# Side-chain swaps in a minibinder against Doc toxin

A leucine set among the strands of Doc, the bacterial death on curing toxin, marks a site where hydrophobic side chains mix with polar and charged ones. Here an 85-residue minibinder is varied against that target.

Target sequence: MNIVIAKLAQQEFNDSKEFYEIEQSGLGFRFEKEIENSLLRIKQFPNTWPIELGDVRHYFVHKFPYKILYSVQDDIILILAFAHQHRKPYYWIERINQKEE

Starting binder: MNIAILDQYEIGHLLLVLKTRKFIRSSKSEANKRTLLSALEVFEGEMSAREGSKTFQRSKDAGPAEFLRLASQGVAEFYAKKAAQ

Modelled complex:
């Protein structure tokens, strides 16, 4: 299976990694490693974690207050968000919708 | 691990292509299957040729935009007929 990451999700990851590295040297690297491990688990067991909305599932990241929003689409795993748990619910829905304009 | 980064526009087209492929696989009309498969192959070829299918601006001026309209129409018509059975 191949992983596709939404550009805005990649930006969230980059911003979060930078935030943690500023808080403590090395912490951004630990966050990155935990995200990498999370993606490997999702790739290995894509249908294991609960559905949050429609066909979008959530995976709670270990040790950090983040969840990964993802969808299994045929042989593709679409990563929609690396969401801090306090973000507005469903803020990421726009990333899979085409607006008329 | 193979990872691709797509913007919102490219994700929308990817999802449409994947849904169209599912519709083609379940269709009982071999002529419709062949027609849609041929159009899908052209679209996927054009996506692969653009900077690794990353930025989608070039495709709005060419066959991919027309392909997406036809694929979306065919999928909608198929499901409307299925729901009426």

Every structure and verdict here comes from computation, and no affinity is measured. Each candidate makes one swap in the best design so far, initially the starting binder, which has no reliable predicted position on the target.

## I11Y

Q: Binder Ile11, in helix 1, has no established contacts. Does tyrosine here make a better binder?

A: No, it is predicted to be poorer. Neither version docks reliably, so contacts cannot explain why.

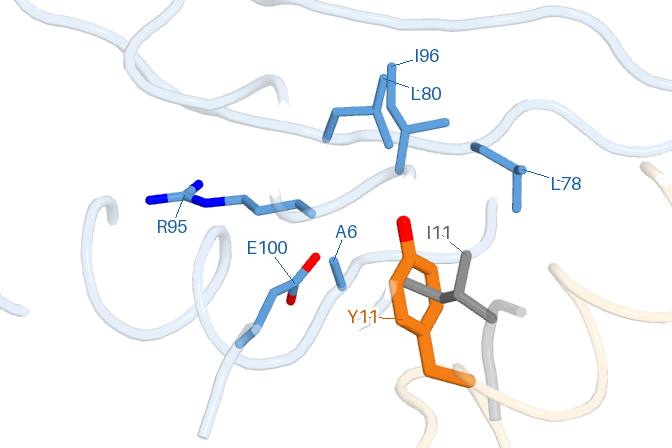
I11Y near target Ala6, Leu78 and Ile96, with the old side chain gray, the new one orange and target residues blue. Dashes in these pictures mark polar contacts in a single prediction; the text follows the consensus of the predictions, so the two can differ.

## I11H

Q: Does polar histidine in place of the same Ile11 help or hurt?

A: It hurts predicted binding. Placement stays uncertain, though the position may prefer an aliphatic side chain to a ring.

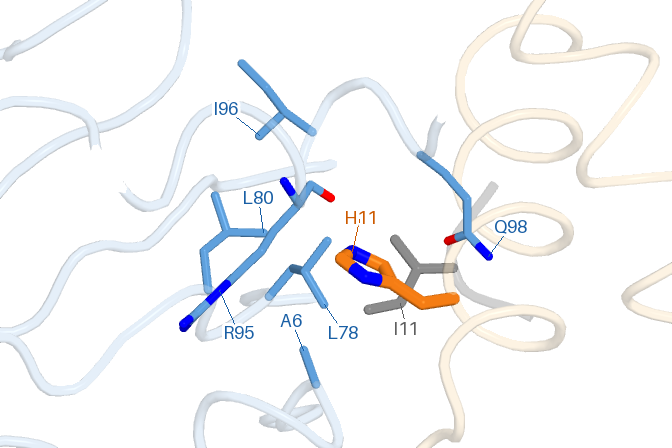
I11H with target Ala6, Leu78 and Ile96.

## I5N

Q: Binder Ile5 lies in strand 1, its partners unknown. Could asparagine boost affinity?

A: No, predicted binding falls. No dependable pose emerges; asparagine may suit a strand less well than isoleucine does.

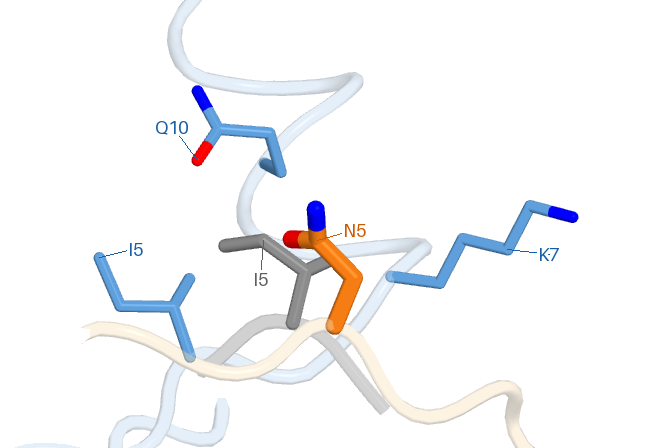
I5N with target Ile5, Lys7 and Gln10.

## I11A

Q: Is the binder better with its helical Ile11 trimmed to alanine?

A: No, it is computed to be poorer. Docking remains unresolved, but all three replacements suggest that isoleucine's size and hydrophobic shape matter.

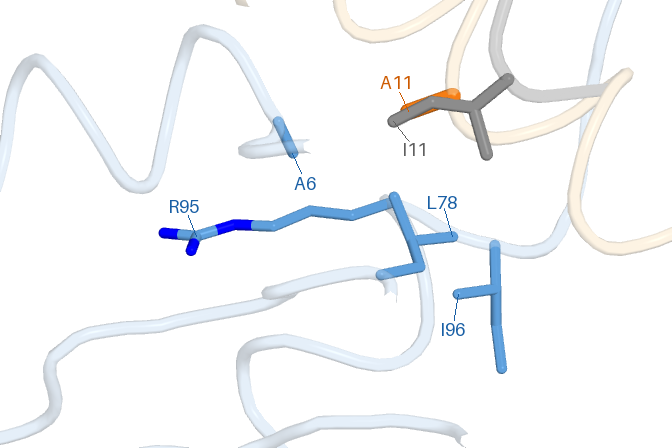
I11A with target Ala6, Leu78 and Ile96.

## N2Y

Q: Binder Asn2, in the opening loop, has no clear partner. Does tyrosine help or hurt?

A: Neither: predicted binding is about level, and asparagine stays. The ring leaves the pose unsettled.

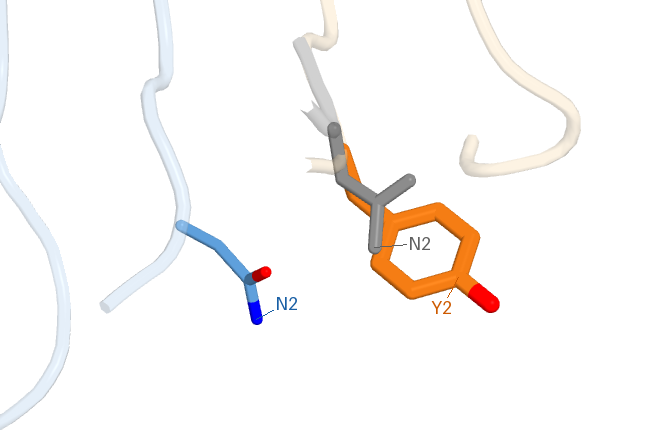
N2Y beside the target's own Asn2.

## Q8L

Q: Could hydrophobic leucine boost affinity in place of binder Gln8, a helix 1 residue with undetermined contacts?

A: No, binding is expected to weaken. Losing a polar amide may matter, but there is no trustworthy pose to confirm it.

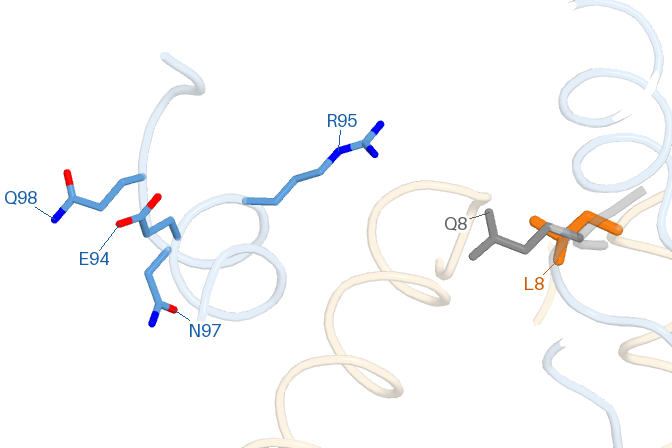
Q8L with target Glu94, Arg95 and Gln98.

## L14F

Q: Binder Leu14, in helix 1, has no assigned contacts. Is the phenylalanine version a better binder?

A: No, it is modelled as poorer. Its placement is uncertain too; the ring may simply be too bulky.

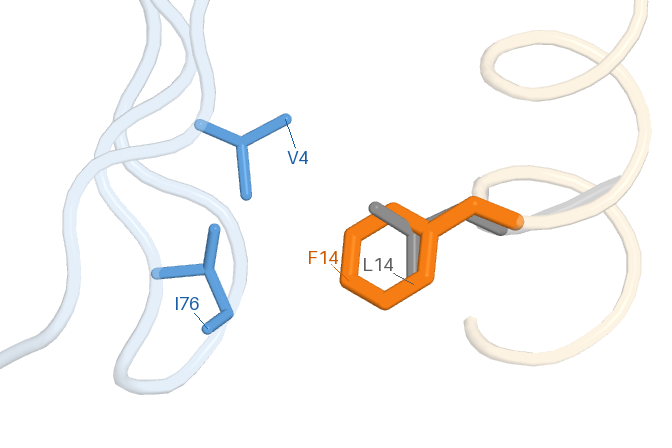
L14F with target Val4 and Ile76.

## D7Y

Q: Binder Asp7 links strand 1 to helix 1, its partners unresolved. Does tyrosine help or hurt?

A: It hurts computed binding, and docking stays unreliable. Aspartate often caps the start of a helix, a role that could be lost here.

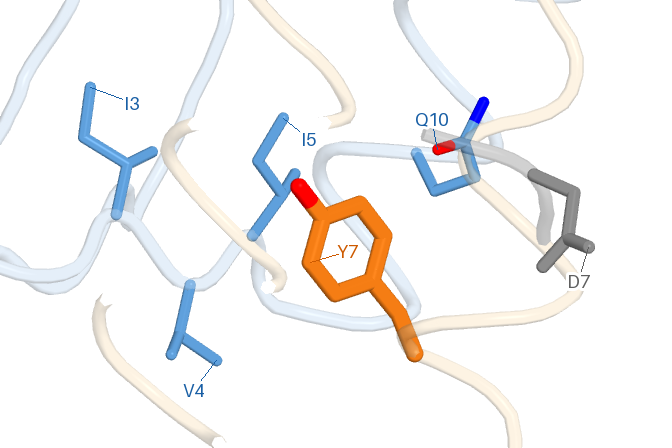
D7Y, with the old binder overlaid on the new pose, near target Ile3, Val4, Ile5 and Gln10.

## I5V

Q: Could shortening the binder's strand residue Ile5 to valine boost affinity?

A: No, predicted binding stays level, and isoleucine remains. The pose is still unclear, but valine keeps the hydrophobic beta branching that asparagine lacks, which may explain the tolerance.

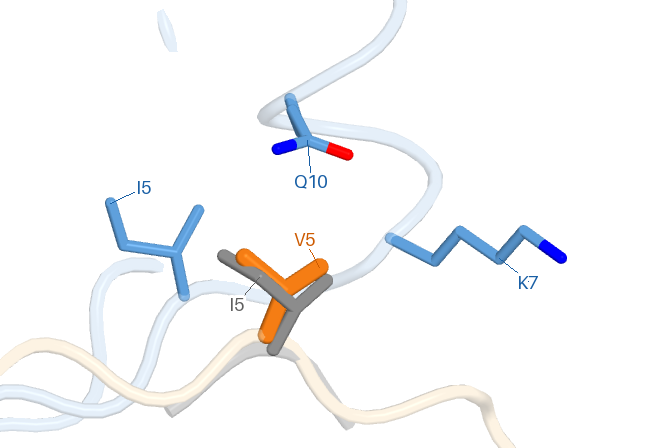
I5V with target Ile5, Lys7 and Gln10.

## L6I

Q: Binder Leu6, in strand 1, has no defined contacts. Does its isomer isoleucine make a better binder?

A: No, the prediction is poorer. Without a firm pose, one can only infer that the position of the branch matters.

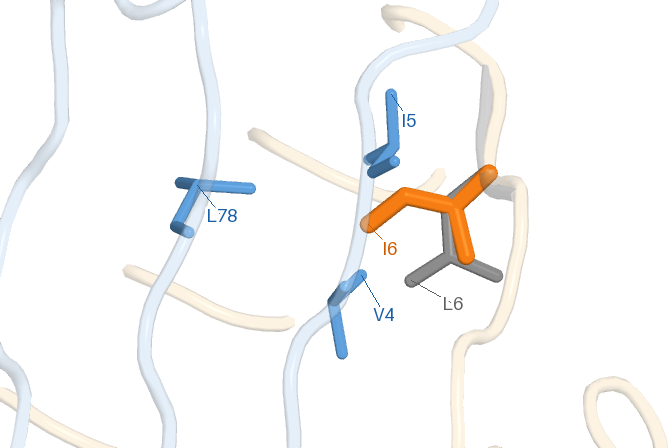
L6I with target Val4, Ile5 and Leu78.

## L15F

Q: Does phenylalanine help or hurt at binder Leu15, another helix 1 residue with unknown partners?

A: It hurts modelled binding. The complex stays ill defined; a rigid ring may fit less easily than leucine.

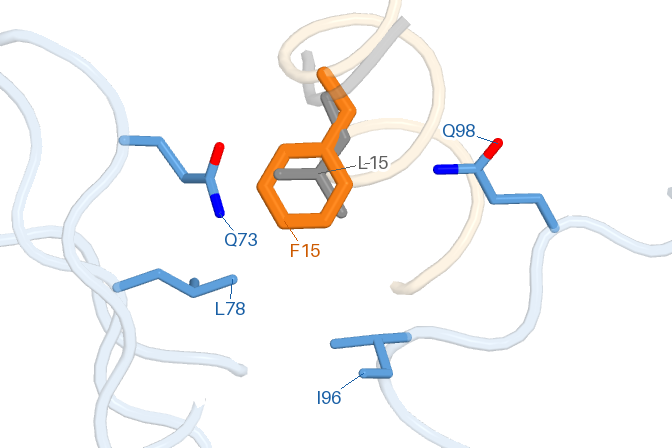
L15F with target Gln73, Leu78 and Ile96.

## K22R

Q: Binder Lys22, late in helix 1, has no established partner. Could arginine, also positive, boost affinity?

A: Yes, predicted binding improves, and the swap is kept. The binder now docks confidently, with Arg22 resting against target Asp74 in a salt bridge. Arginine's longer reach and broad guanidinium group probably suit that carboxylate.

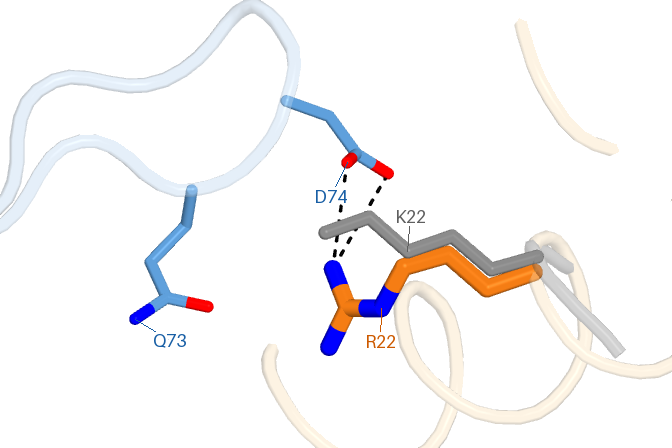
K22R with target Gln73 and Asp74.

## K54R

Q: Binder Lys54, in helix 3, makes no lasting target contact. Is the K22R design better with arginine here too?

A: No, the two are predicted to be on par, so lysine stays. Arginine finds no steady partner either, which likely explains the tie.

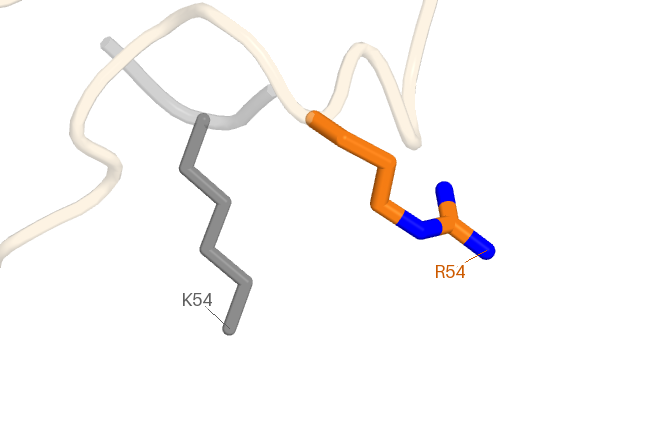
K54R, with the old binder overlaid on the new pose and no target residue near enough to draw.

## Q8Y

Q: Binder Gln8 now hydrogen-bonds to the backbone of target Glu94. Does tyrosine help or hurt?

A: It hurts predicted binding, and the pose becomes uncertain again. Together with the leucine result, this suggests that a flexible amide suits the position.

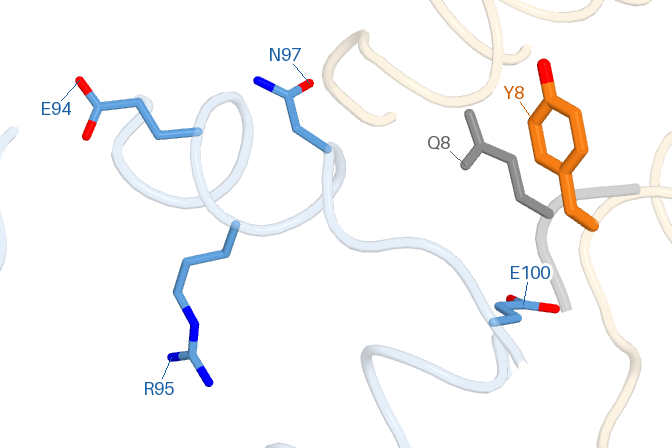
Q8Y with target Glu94, Arg95 and Asn97.

## L37S

Q: Binder Leu37, in helix 2, has no persistent contact with the target. Could small, polar serine boost affinity?

A: Yes, predicted binding improves greatly, making K22R+L37S the best design so far. Ser37 has no steady target contact either. Elsewhere, binder Gln57 settles against target Gln98, while binder Gln8 loses its bond to target Glu94 and binder Arg21 its salt bridge to target Asp75. The helices may shift, but the contacts do not explain so large a gain.

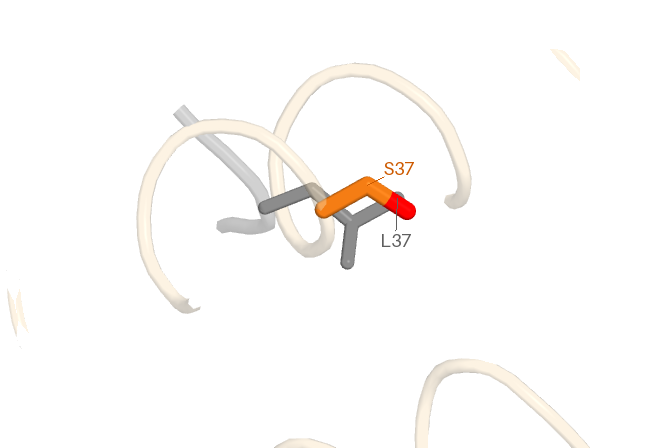
L37S, with no target residue close enough to show.

## M1Y

Q: Binder Met1, in the opening loop, nestles against target Ile3 and Leu40. Is the tyrosine version a better binder?

A: No, it is predicted to be far poorer and no longer docks reliably. Flexible methionine probably adapts to this hydrophobic patch as a stiff ring cannot.

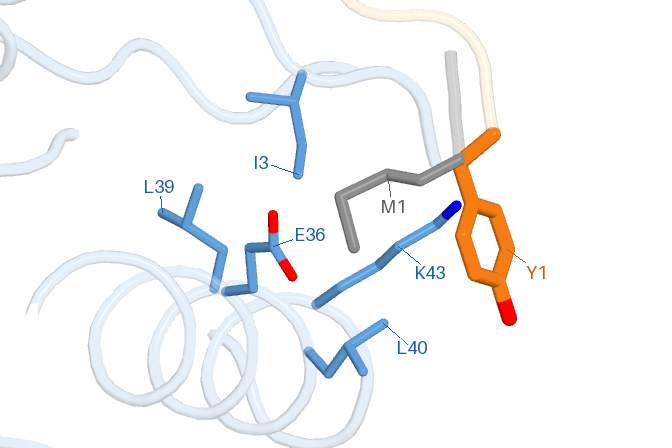
M1Y with target Ile3, Leu40 and Lys43.

## S53N

Q: Binder Ser53, in helix 3, hydrogen-bonds to target Gln98. Does asparagine help or hurt?

A: It helps computed binding and is carried forward. Asn53 bonds to the same partner; its longer amide may offer better geometry, though the contacts show no difference.

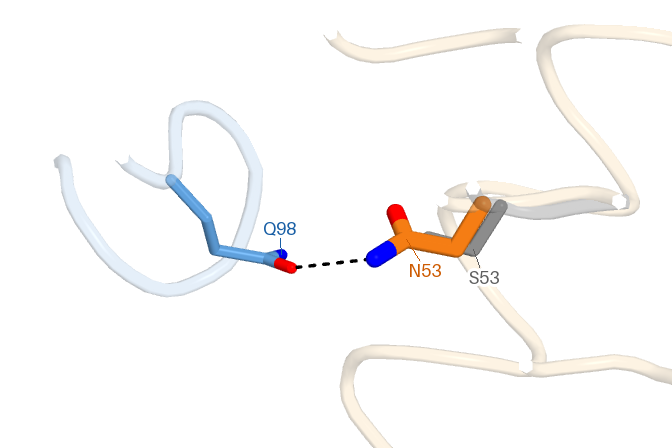
S53N with target Gln98.

## I11F

Q: In K22R+L37S+S53N, binder Ile11 lies against target Ala6 and Leu78. Could the larger phenylalanine boost affinity?

A: No, predicted binding drops sharply. Phe11 keeps both partners and adds target Val4, Leu80 and Ile96, while binder Leu14 also reaches Val4. However, binder Leu15 loses target Gln73, and binder Arg22 loses its packing and salt bridge with target Asp74. The ring may lever the far end of helix 1 away, consistent with the earlier preference for isoleucine.

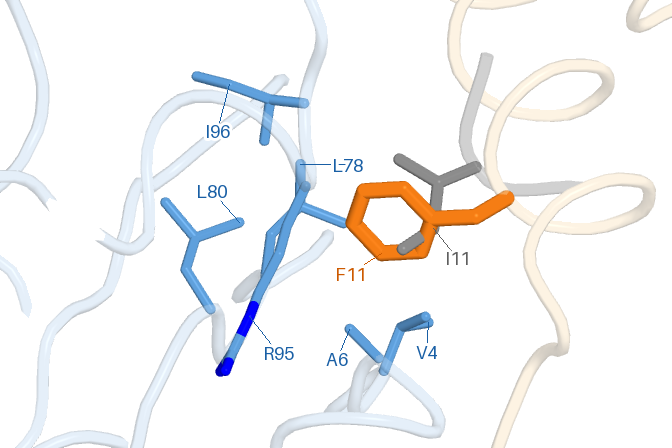
I11F with target Val4, Ala6, Leu78, Leu80 and Ile96.

## What this target wants

The best design overall is K22R+L37S+S53N, with a confident interface and far better predicted binding than the start.

Final binder: MNIAILDQYEIGHLLLVLKTRRFIRSSKSEANKRTLSSALEVFEGEMSAREGNKTFQRSKDAGPAEFLRLASQGVAEFYAKKAAQ

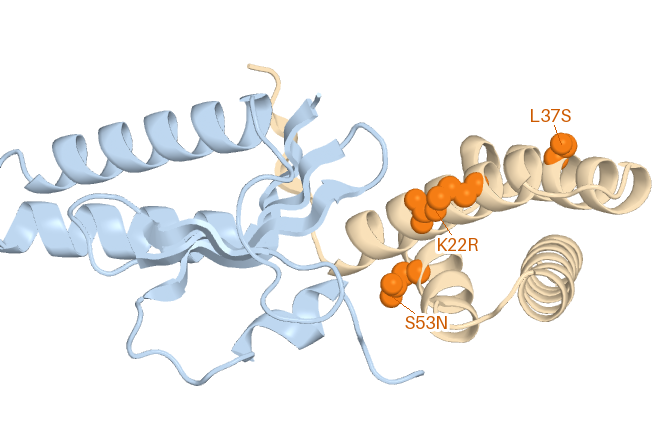
The whole final complex, target pale blue and binder pale orange, with side chains that differ from the start as orange spheres.

The predictions favor strand pairing, with binder Asn2, Ala4 and Leu6 making backbone hydrogen bonds along target Ile3, Ile5 and Lys7. Hydrophobic side chains reinforce it: flexible binder Met1 on target Ile3, binder Ile3 on target Ile3 and Ile5, and binder Leu6 on target Val4. Binder position 5, against target Lys7 and Gln10, favors isoleucine or valine over asparagine.

In helix 1 they favor glutamine at position 8 and an aliphatic face: Ile11 on target Ala6 and Leu78, Leu14 on target Ile76, and Leu15 and Leu18 on target Gln73. Arginine at binder position 22 pairs with target Asp74.

Helix 3 meets the target's tail with polar groups. Binder Asn53 and Gln57 engage target Gln98, binder Arg58 forms a salt bridge with target Glu100, and binder Lys60 touches target Asn97. Away from these contacts, serine is strongly favored over leucine at binder position 37.

The predictions argue against aromatic rings at binder positions 1, 8 and 11. They also disfavor rings at 7, 14 and 15, isoleucine at 6 and alanine at 11, although those comparisons lack reliable poses. A side chain that touches more of the target can still give a poorer predicted binder when contacts elsewhere are lost.